# Reading the interface of a minibinder against a putative pre-16S rRNA nuclease

The starting design is a 72-residue minibinder that rests its first and third helices against a putative pre-16S rRNA nuclease from Planctomycetota. Every structure and binding effect described here comes from computation, not measurement.

Target sequence: MRFLALDIGGRRTGVAVGDTELGVAAPVAVIEIPLEAQARLLAEVDREIDEHGPDALVVGLPLNMDGSEGPAAAAIRAFGGALQSHTRLAVHFHDERLTSAAADERMARTGLTHRQKKARRDAIAAAEILGGFLKAREETNPSAPMRDAADSEGWGIP

Starting binder sequence: QYGDRPLKRDELTEAFKFIYYNYGFEFSPTFENVKRALRKGPFADMSDEQIEQVRNFLVKFDYRILGREPSQ

Folding the sequences together gives this model.
Amino acid sequence: MRFLALDIGGRRTGVAVGDTELGVAAPVAVIEIPLEAQARLLAEVDREIDEHGPDALVVGLPLNMDGSEGPAAAAIRAFGGALQSHTRLAVHFHDERLTSAAADERMARTGLTHRQKKARRDAIAAAEILGGFLKAREETNPSAPMRDAADSEGWGIP
Amino acid sequence: QYGDRPLKRDELTEAFKFIYYNYGFEFSPTFENVKRALRKGPFADMSDEQIEQVRNFLVKFDYRILGREPSQ
Repeated sequence: MRFLALDIGGRRTGVAVGDTELGVAAPVAVIEIPLEAQARLLAEVDREIDEHGPDALVVGLPLNMDGSEGPAAAAIRAFGGALQSHTRLAVHFHDERLTSAAADERMARTGLTHRQKKARRDAIAAAEILGGFLKAREETNPSAPMRDAADSEGWGIP
Repeated sequence: QYGDRPLKRDELTEAFKFIYYNYGFEFSPTFENVKRALRKGPFADMSDEQIEQVRNFLVKFDYRILGREPSQ
């Protein structure tokens, strides 16, 4: 099953692709369109979907360290609803509390220039989000499909 | 140090991430390119056999997941 993952920031969205067969993800793009420009962002996400042919989407959810949601998470959930309605693909939300630190650590070990690091950081973060999602999915019953974004309102697992 | 053995899954995953994070998914996974790339990172101690394992993993990902086939 192939996934396309989004790390949606205020100014840029990182894009990664991977699947359950290999259990890894690679960074593939950065969309330099702010979340506020929702229609433009959706159009560029459509282009990435056409390019990579995913079966479903994964969106990073910026939870507080205690697992609670703040304003950023609420905005991302609202966009996820619009994304599902627009693309007709299932949208999965994934806790990104630890993936940003992993992306920063890996960036610090590269030979990239400051400009290159900035340009790639969001796509790498998306790849870390997707890697975490694929790992978590493998550890649960992989024969039980994930529900769509509408069902994810109950993600605050009791 | 990787030793004289097949790479572990975690080691393959780390080499995969290093390459795609530094070079992007348009990286051409020839043996020479993979060897050159890994010598610049913390993977310099990998043997030619281990480098070929990394290459084969990258080629498999490129074919199966990115939907990119070698042209006919």

On the binder's first helix, T13, F16 and Y20 lie along a target strand spanning V24 to A26. Binder Y21 reaches between that strand and the target's helices, while binder E14 and K17 form salt bridges with target R106 and E128, respectively. The third helix sets F57, K60, F61, R64 and I65 against the target's E21–L22 loop and nearby strands.

Each mutant is made from the incumbent, the best design so far, and compared with it. Substitutions are always in the binder.

## 1. F to Y at position 25 and F to N at position 61

Binder F25, in a loop, touches target V28, and F61 lies against target G18, L22, V24, A25 and A26. Is this mutant affinity-enhancing, affinity-reducing or neutral?

It is predicted to be affinity-reducing, and the incumbent stays. The mutant cannot be placed reliably on the target, so its contacts are unknown. Trading a ring for a small polar amide on a nonpolar patch is a plausible cost, but the substitutions are not tested separately.

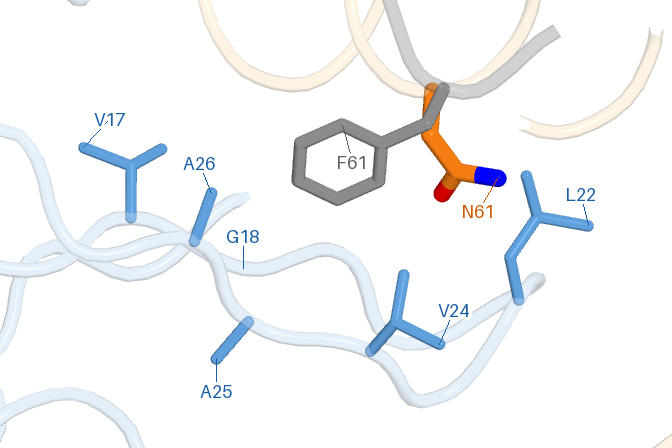
F to N at position 61, with the old side chain gray, the new one orange, and target V17, G18, L22, V24, A25 and A26 blue. Each close-up shows one of several predicted models, with close polar atoms joined by dashes; some don't hold up in repeat predictions, and the text doesn't count them.

## 2. R to L at position 64

Binder R64 leans on target E21 and makes a backbone hydrogen bond to target R2. Is leucine better, worse or a tie?

The prediction is a tie, so arginine stays. Leucine loses the E21 contact but keeps the hydrogen bond, which needs no particular side chain. That may explain the tolerance.

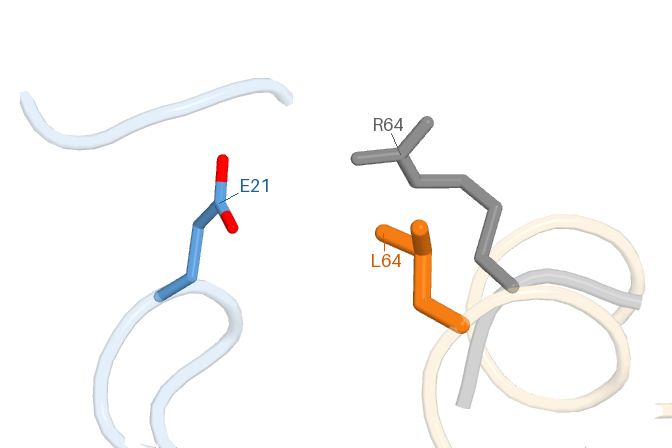
R to L at position 64, beside target E21.

## 3. Y to F at position 21

Binder Y21 nestles among target P27, R106, I124, A127 and E128, and hydrogen-bonds to E128. How does binding shift, if at all, with phenylalanine?

Predicted binding shifts downward, and tyrosine stays. The ring keeps its neighbours, but the hydrogen bond disappears, as does the contact between binder I65 and target G18. Since phenylalanine lacks only the hydroxyl, that group's bond to the target carboxylate probably matters.

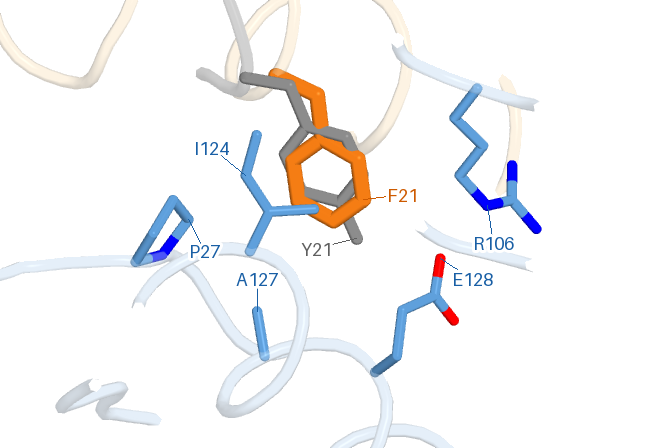
Y to F at position 21, among target P27, R106, I124, A127 and E128.

## 4. K to R at position 17

Binder K17 pairs with target E128 while lying against the like-charged target R106. What does arginine do to the interaction?

Nothing notable: the modelled interaction holds, and lysine is retained. Arginine stays against R106 but loses the salt bridge, and binder I65 parts from target G18. This particular bridge seems dispensable when a long, positive side chain remains.

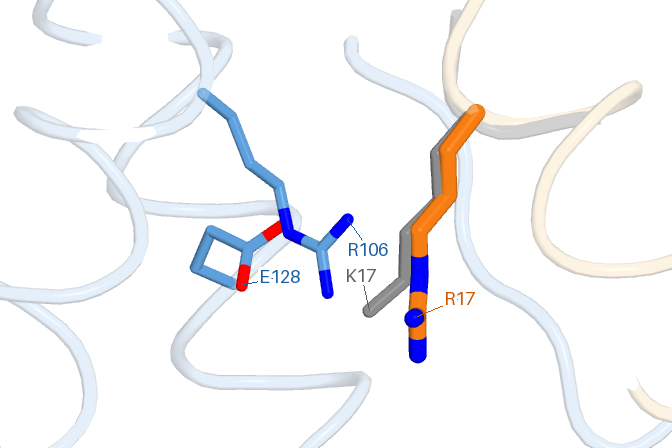
K to R at position 17, with target R106 and E128.

## 5. K to N at position 17 and R to L at position 64

Binder K17 meets target R106 and E128, and R64 meets target R2 and E21. Does this pair enhance affinity, reduce it or leave it alone?

It reduces predicted affinity and is set aside. No dependable bound arrangement emerges. Because leucine at 64 is neutral alone, suspicion falls on the short, uncharged asparagine, though a joint effect is possible.

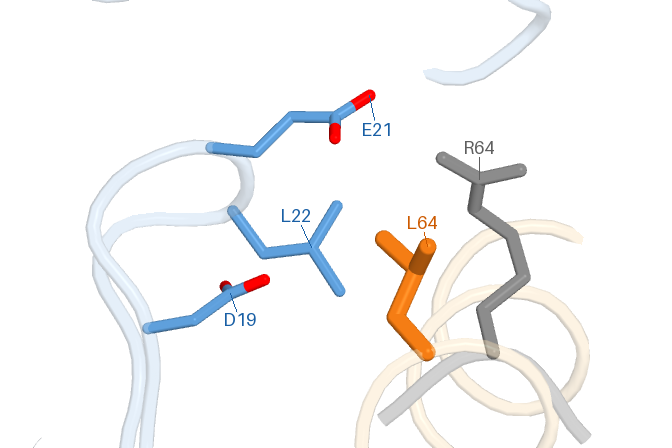
R to L at position 64, with target D19, E21 and L22.

## 6. K to R at position 60 and R to L at position 64

Binder K60 rests on target L22, while R64 touches target E21 and bonds to target R2. Better, worse or a tie?

It is a computed tie, and neither substitution is kept. R60 holds on to L22 and adds a salt bridge to E21, L64 retains only the backbone bond, and binder F57 gains contact with target L22. The gains may offset the loss, or all may be minor.

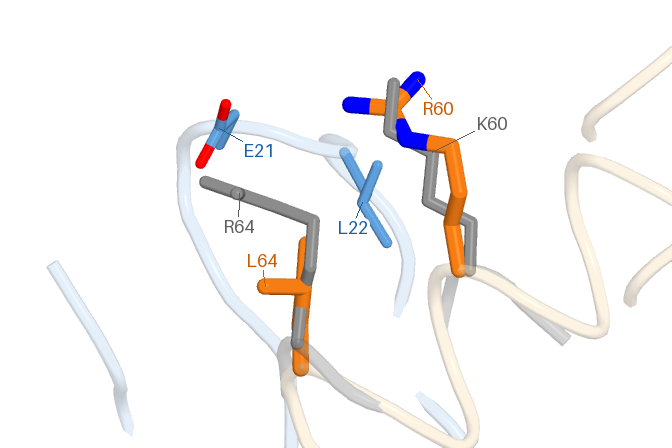
R to L at position 64 and K to R at position 60, with target E21 and L22.

## 7. I to V at position 65

Binder I65 sits on the target strand at V17, G18 and D19. Which way, if either, does valine move binding?

Predicted binding moves upward, and this mutant becomes the incumbent. Valine touches the same residues, so the contacts do not explain the gain. Being one carbon smaller, it may fit more easily against the strand.

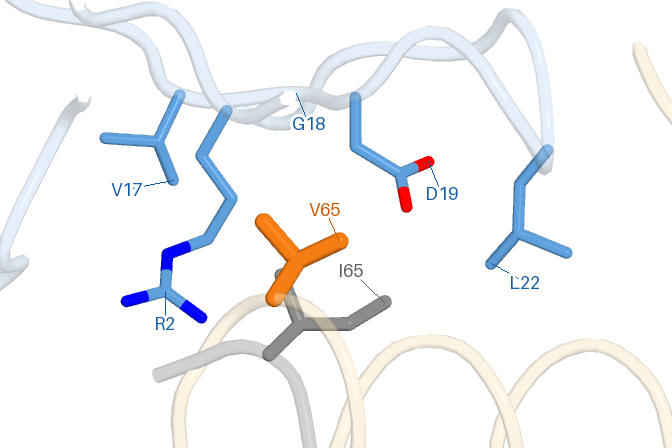
I to V at position 65, with target R2, V17, G18, D19 and L22.

## 8. R to M at position 5

Binder R5 lies in a loop and has no lasting contact with the target. What does methionine do to the interaction?

The predicted interaction is about the same, and the incumbent stands. Methionine finds no stable partner either, which probably explains why losing the charge matters little.

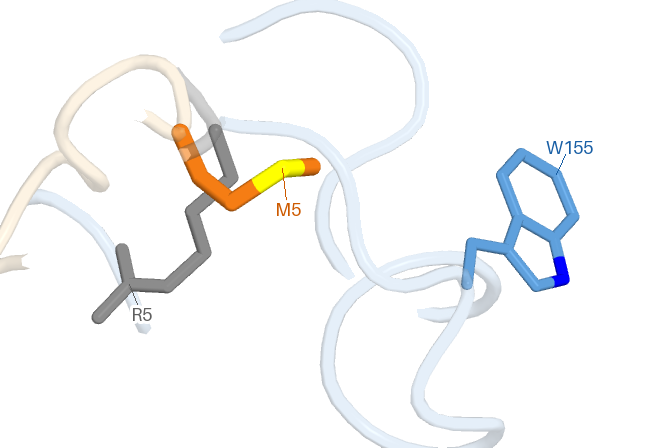
R to M at position 5, with target W155.

## 9. F to L at position 57

In the incumbent, F57 touches target L22 and V24. Is leucine affinity-enhancing, affinity-reducing or neutral?

It is predicted to be neutral and is not adopted. Leucine reaches both residues, and binder F61 picks up target V17. Nonpolar bulk seems sufficient here without an aromatic ring.

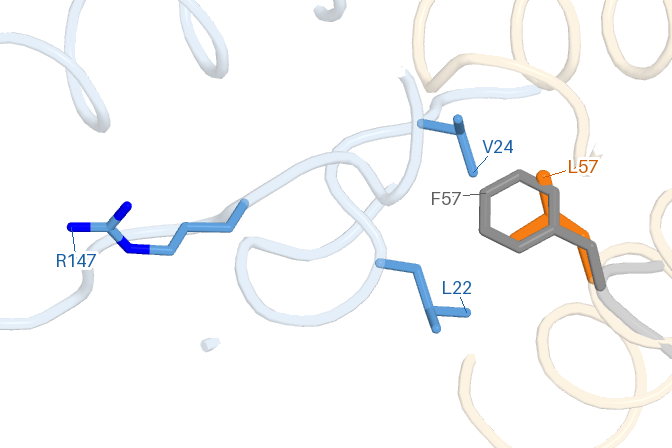
F to L at position 57, with target L22, V24 and R147.

## 10. Y to M at position 21

Binder Y21 fills the space lined by target P27, R106, I124, A127 and E128, bonding to the last. Is methionine better, worse or a tie?

It is far worse in the prediction, so tyrosine remains. Methionine touches target R106, M107 and I124 and makes a backbone hydrogen bond to target R120, but loses P27, A127 and E128. The binder changes position, bringing its F25 against target P27 and its V65 backbone into a bond with target R2. A flexible chain apparently cannot replace the ring and hydroxyl.

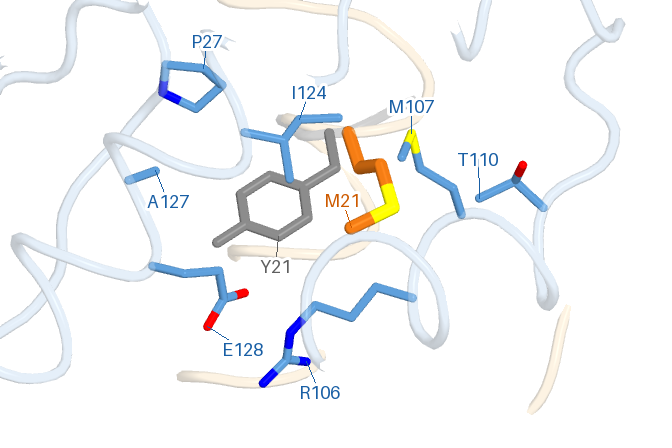
Y to M at position 21, with target P27, R106, M107, I124, A127 and E128.

## 11. E to F at position 14 and Y to L at position 21

Binder E14 forms a salt bridge with target R106, and Y21 lies against that arginine while bonding to target E128. How does binding shift, if at all?

Computed binding shifts sharply downward, and both substitutions are dropped. The placement is too uncertain to read contacts from. Neither new side chain can make the old polar interactions, a likely cost that cannot be apportioned between them.

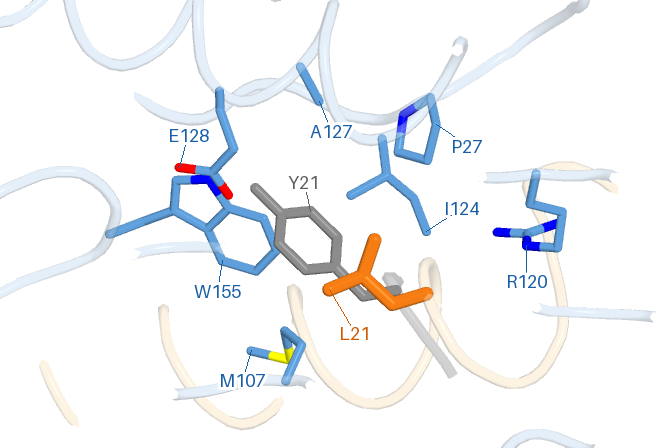
Y to L at position 21, with target P27, M107, R120, I124, A127 and E128.

## 12. K to W at position 60 and R to E at position 64

Binder K60 touches target L22. In this incumbent, R64 forms salt bridges with target D19 and E21 besides its backbone bond to target R2. What does the pair do to the interaction?

It greatly loosens the predicted interaction and is not kept. W60 touches target L22 and W155, while E64 keeps only the backbone bond. Binder F61 loses target G18 and L22, and binder K17 loses its bridge, although binder V65 and L66 gain target R2 and V17, respectively. The disturbance across both helices may be responsible, but neither substitution is isolated.

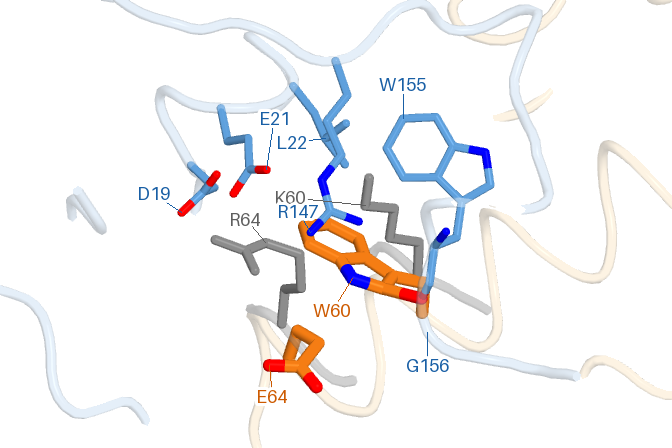
K to W at position 60 and R to E at position 64, with target D19, E21, L22 and W155.

## 13. R to W at position 5 and K to E at position 8

Neither of these binder loop residues consistently touches the target. Does replacing both enhance affinity, reduce it or make no difference?

The expected effect is neutral, and the incumbent stays. Neither new residue settles on the target, suggesting that this loop contributes little to the interface.

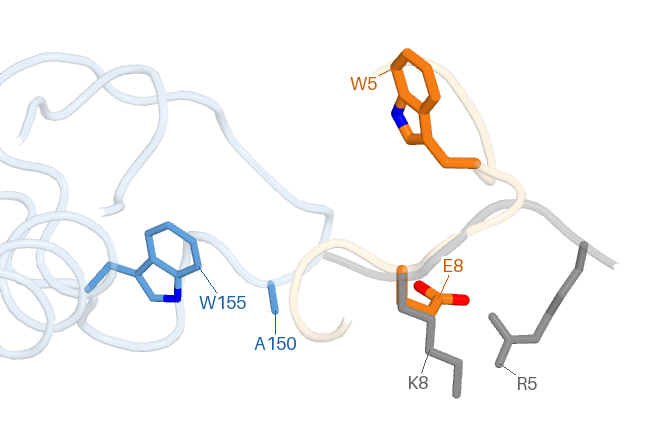
K to E at position 8 and R to W at position 5, with target A150 and W155.

## 14. K to A at position 17

Binder K17 runs alongside target R106 and bridges to target E128. Is alanine better, worse or a tie?

It is predicted to be worse, so lysine stays. Alanine still touches R106, but sheds both the like-charge pairing and the bridge. Arginine also loses the bridge yet ties, so length or positive charge near E128 probably matters more than the exact pairing. The asparagine mutant fits this reading.

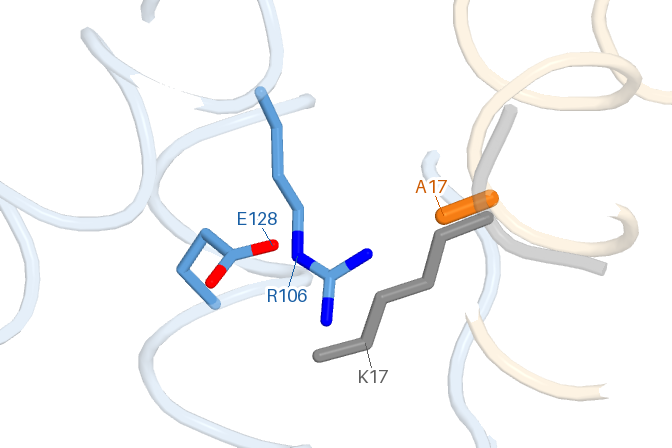
K to A at position 17, with target R106 and E128.

## 15. S to D at position 28 and K to R at position 60

Binder S28 is a loop residue without a regular target partner, and K60 rests on target L22. Does binding shift, and in which direction?

Modelled binding shifts upward, and both substitutions enter the incumbent. D28 has no regular partner either, and R60 still rests on L22, without the E21 bridge seen in mutant 6. The contacts leave the gain unexplained, and neither substitution can claim it alone.

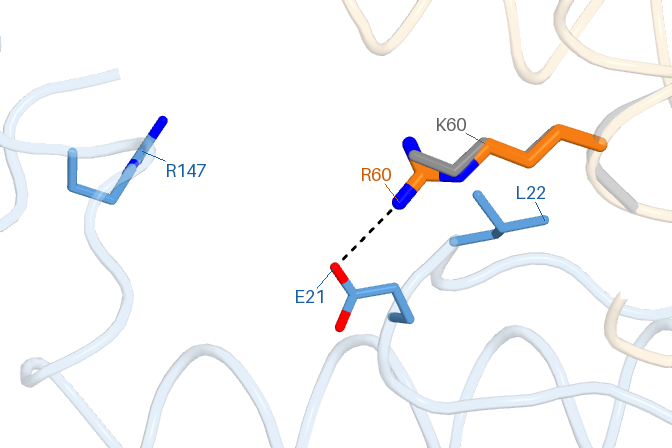
K to R at position 60, with target E21, L22 and R147.

## 16. Y to V at positions 20 and 21

Binder Y20 covers target A26, and Y21 spans target P27, R106, I124, A127 and E128. What do two valines do to the interaction?

They loosen the predicted interaction severely, and both tyrosines stay. V20 touches target A26 and P27. V21 meets target R106, M107 and I124 and bonds through its backbone to target R120, while binder K17 loses its bridge. As with methionine, position 21 no longer reaches A127 or E128, a likely cause, though position 20 may contribute.

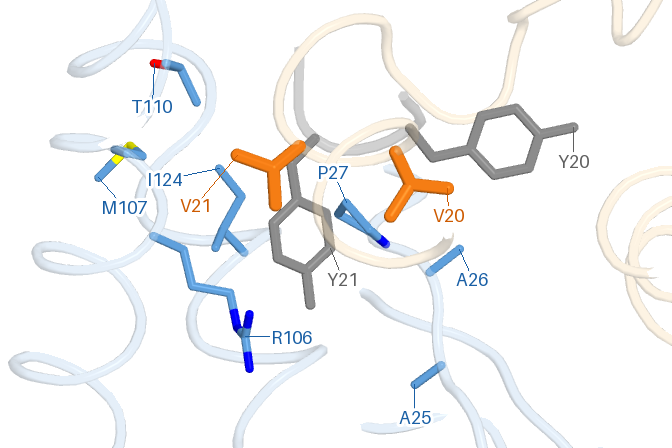
Y to V at positions 20 and 21, with target A26, P27, R106, M107 and I124.

## 17. F to V at position 25 and R to E at position 64

Binder F25 touches target V28. R64 now bridges to target D19, leans on target E21 and L22, and bonds through its backbone to target R2. Is this mutant affinity-enhancing, affinity-reducing or neutral?

It is predicted to be affinity-enhancing and becomes the incumbent. V25 keeps the V28 contact, E64 keeps the backbone bond, and binder V65 adds its own to target R2. That bond may help, but E64 also sits near the like-charged target D19 and E21, so the contacts explain little, and neither substitution is isolated. Glutamate's presence here suggests that the loss in mutant 12 involves tryptophan or that particular combination.

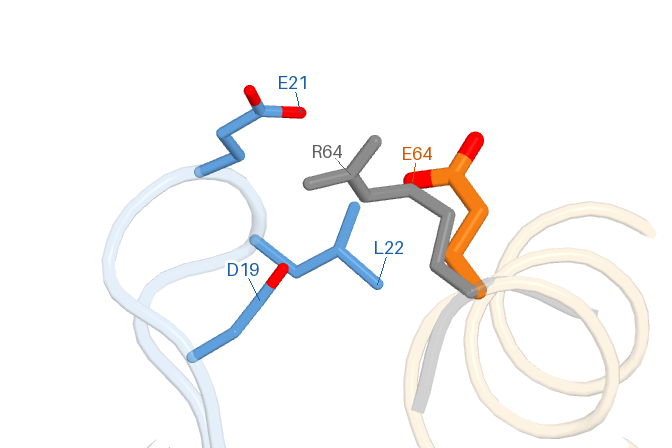
R to E at position 64, with target D19, E21 and L22.

## Which design ranks highest?

Mutant 17 does, with predicted binding far better than the start. It carries F to V at position 25, S to D at 28, K to R at 60, R to E at 64 and I to V at 65, and its interface is modelled with confidence.

Final binder sequence: QYGDRPLKRDELTEAFKFIYYNYGVEFDPTFENVKRALRKGPFADMSDEQIEQVRNFLVRFDYEVLGREPSQ

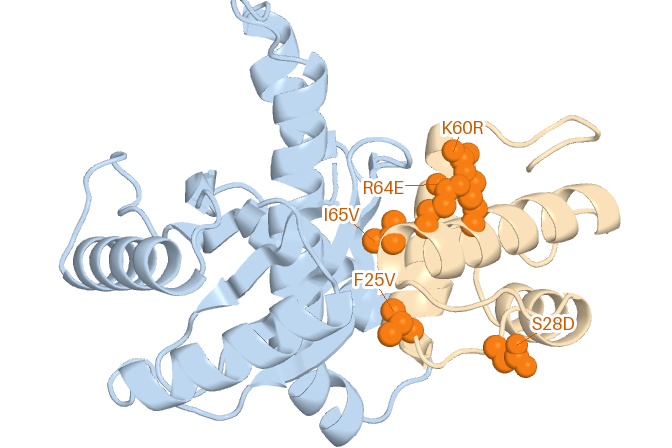
The final complex, with the target pale blue, the binder pale orange, and side chains that differ from the start as orange spheres.

## What does this target want from a binder?

On the first helix, the predictions favor tyrosine at 21, with its ring against target P27, I124 and A127 and its hydroxyl bonded to target E128. They also favor a long, positive side chain at 17. Binder F16 and Y20 cover the target strand and E14 pairs with target R106, though none is tested alone.

On the third helix, they favor nonpolar contact: valine over isoleucine at 65, phenylalanine or leucine at 57, and probably phenylalanine at 61. Position 64 bonds to target R2 through its backbone and can accept quite different side chains. Binder D28 with R60, and V25 with E64, are supported only as pairs, while positions 5 and 8 appear permissive.

The predictions argue against replacing binder Y21, shortening position 17 to an uncharged residue, combining tyrosine at 25 with asparagine at 61, or pairing tryptophan at 60 with glutamate at 64.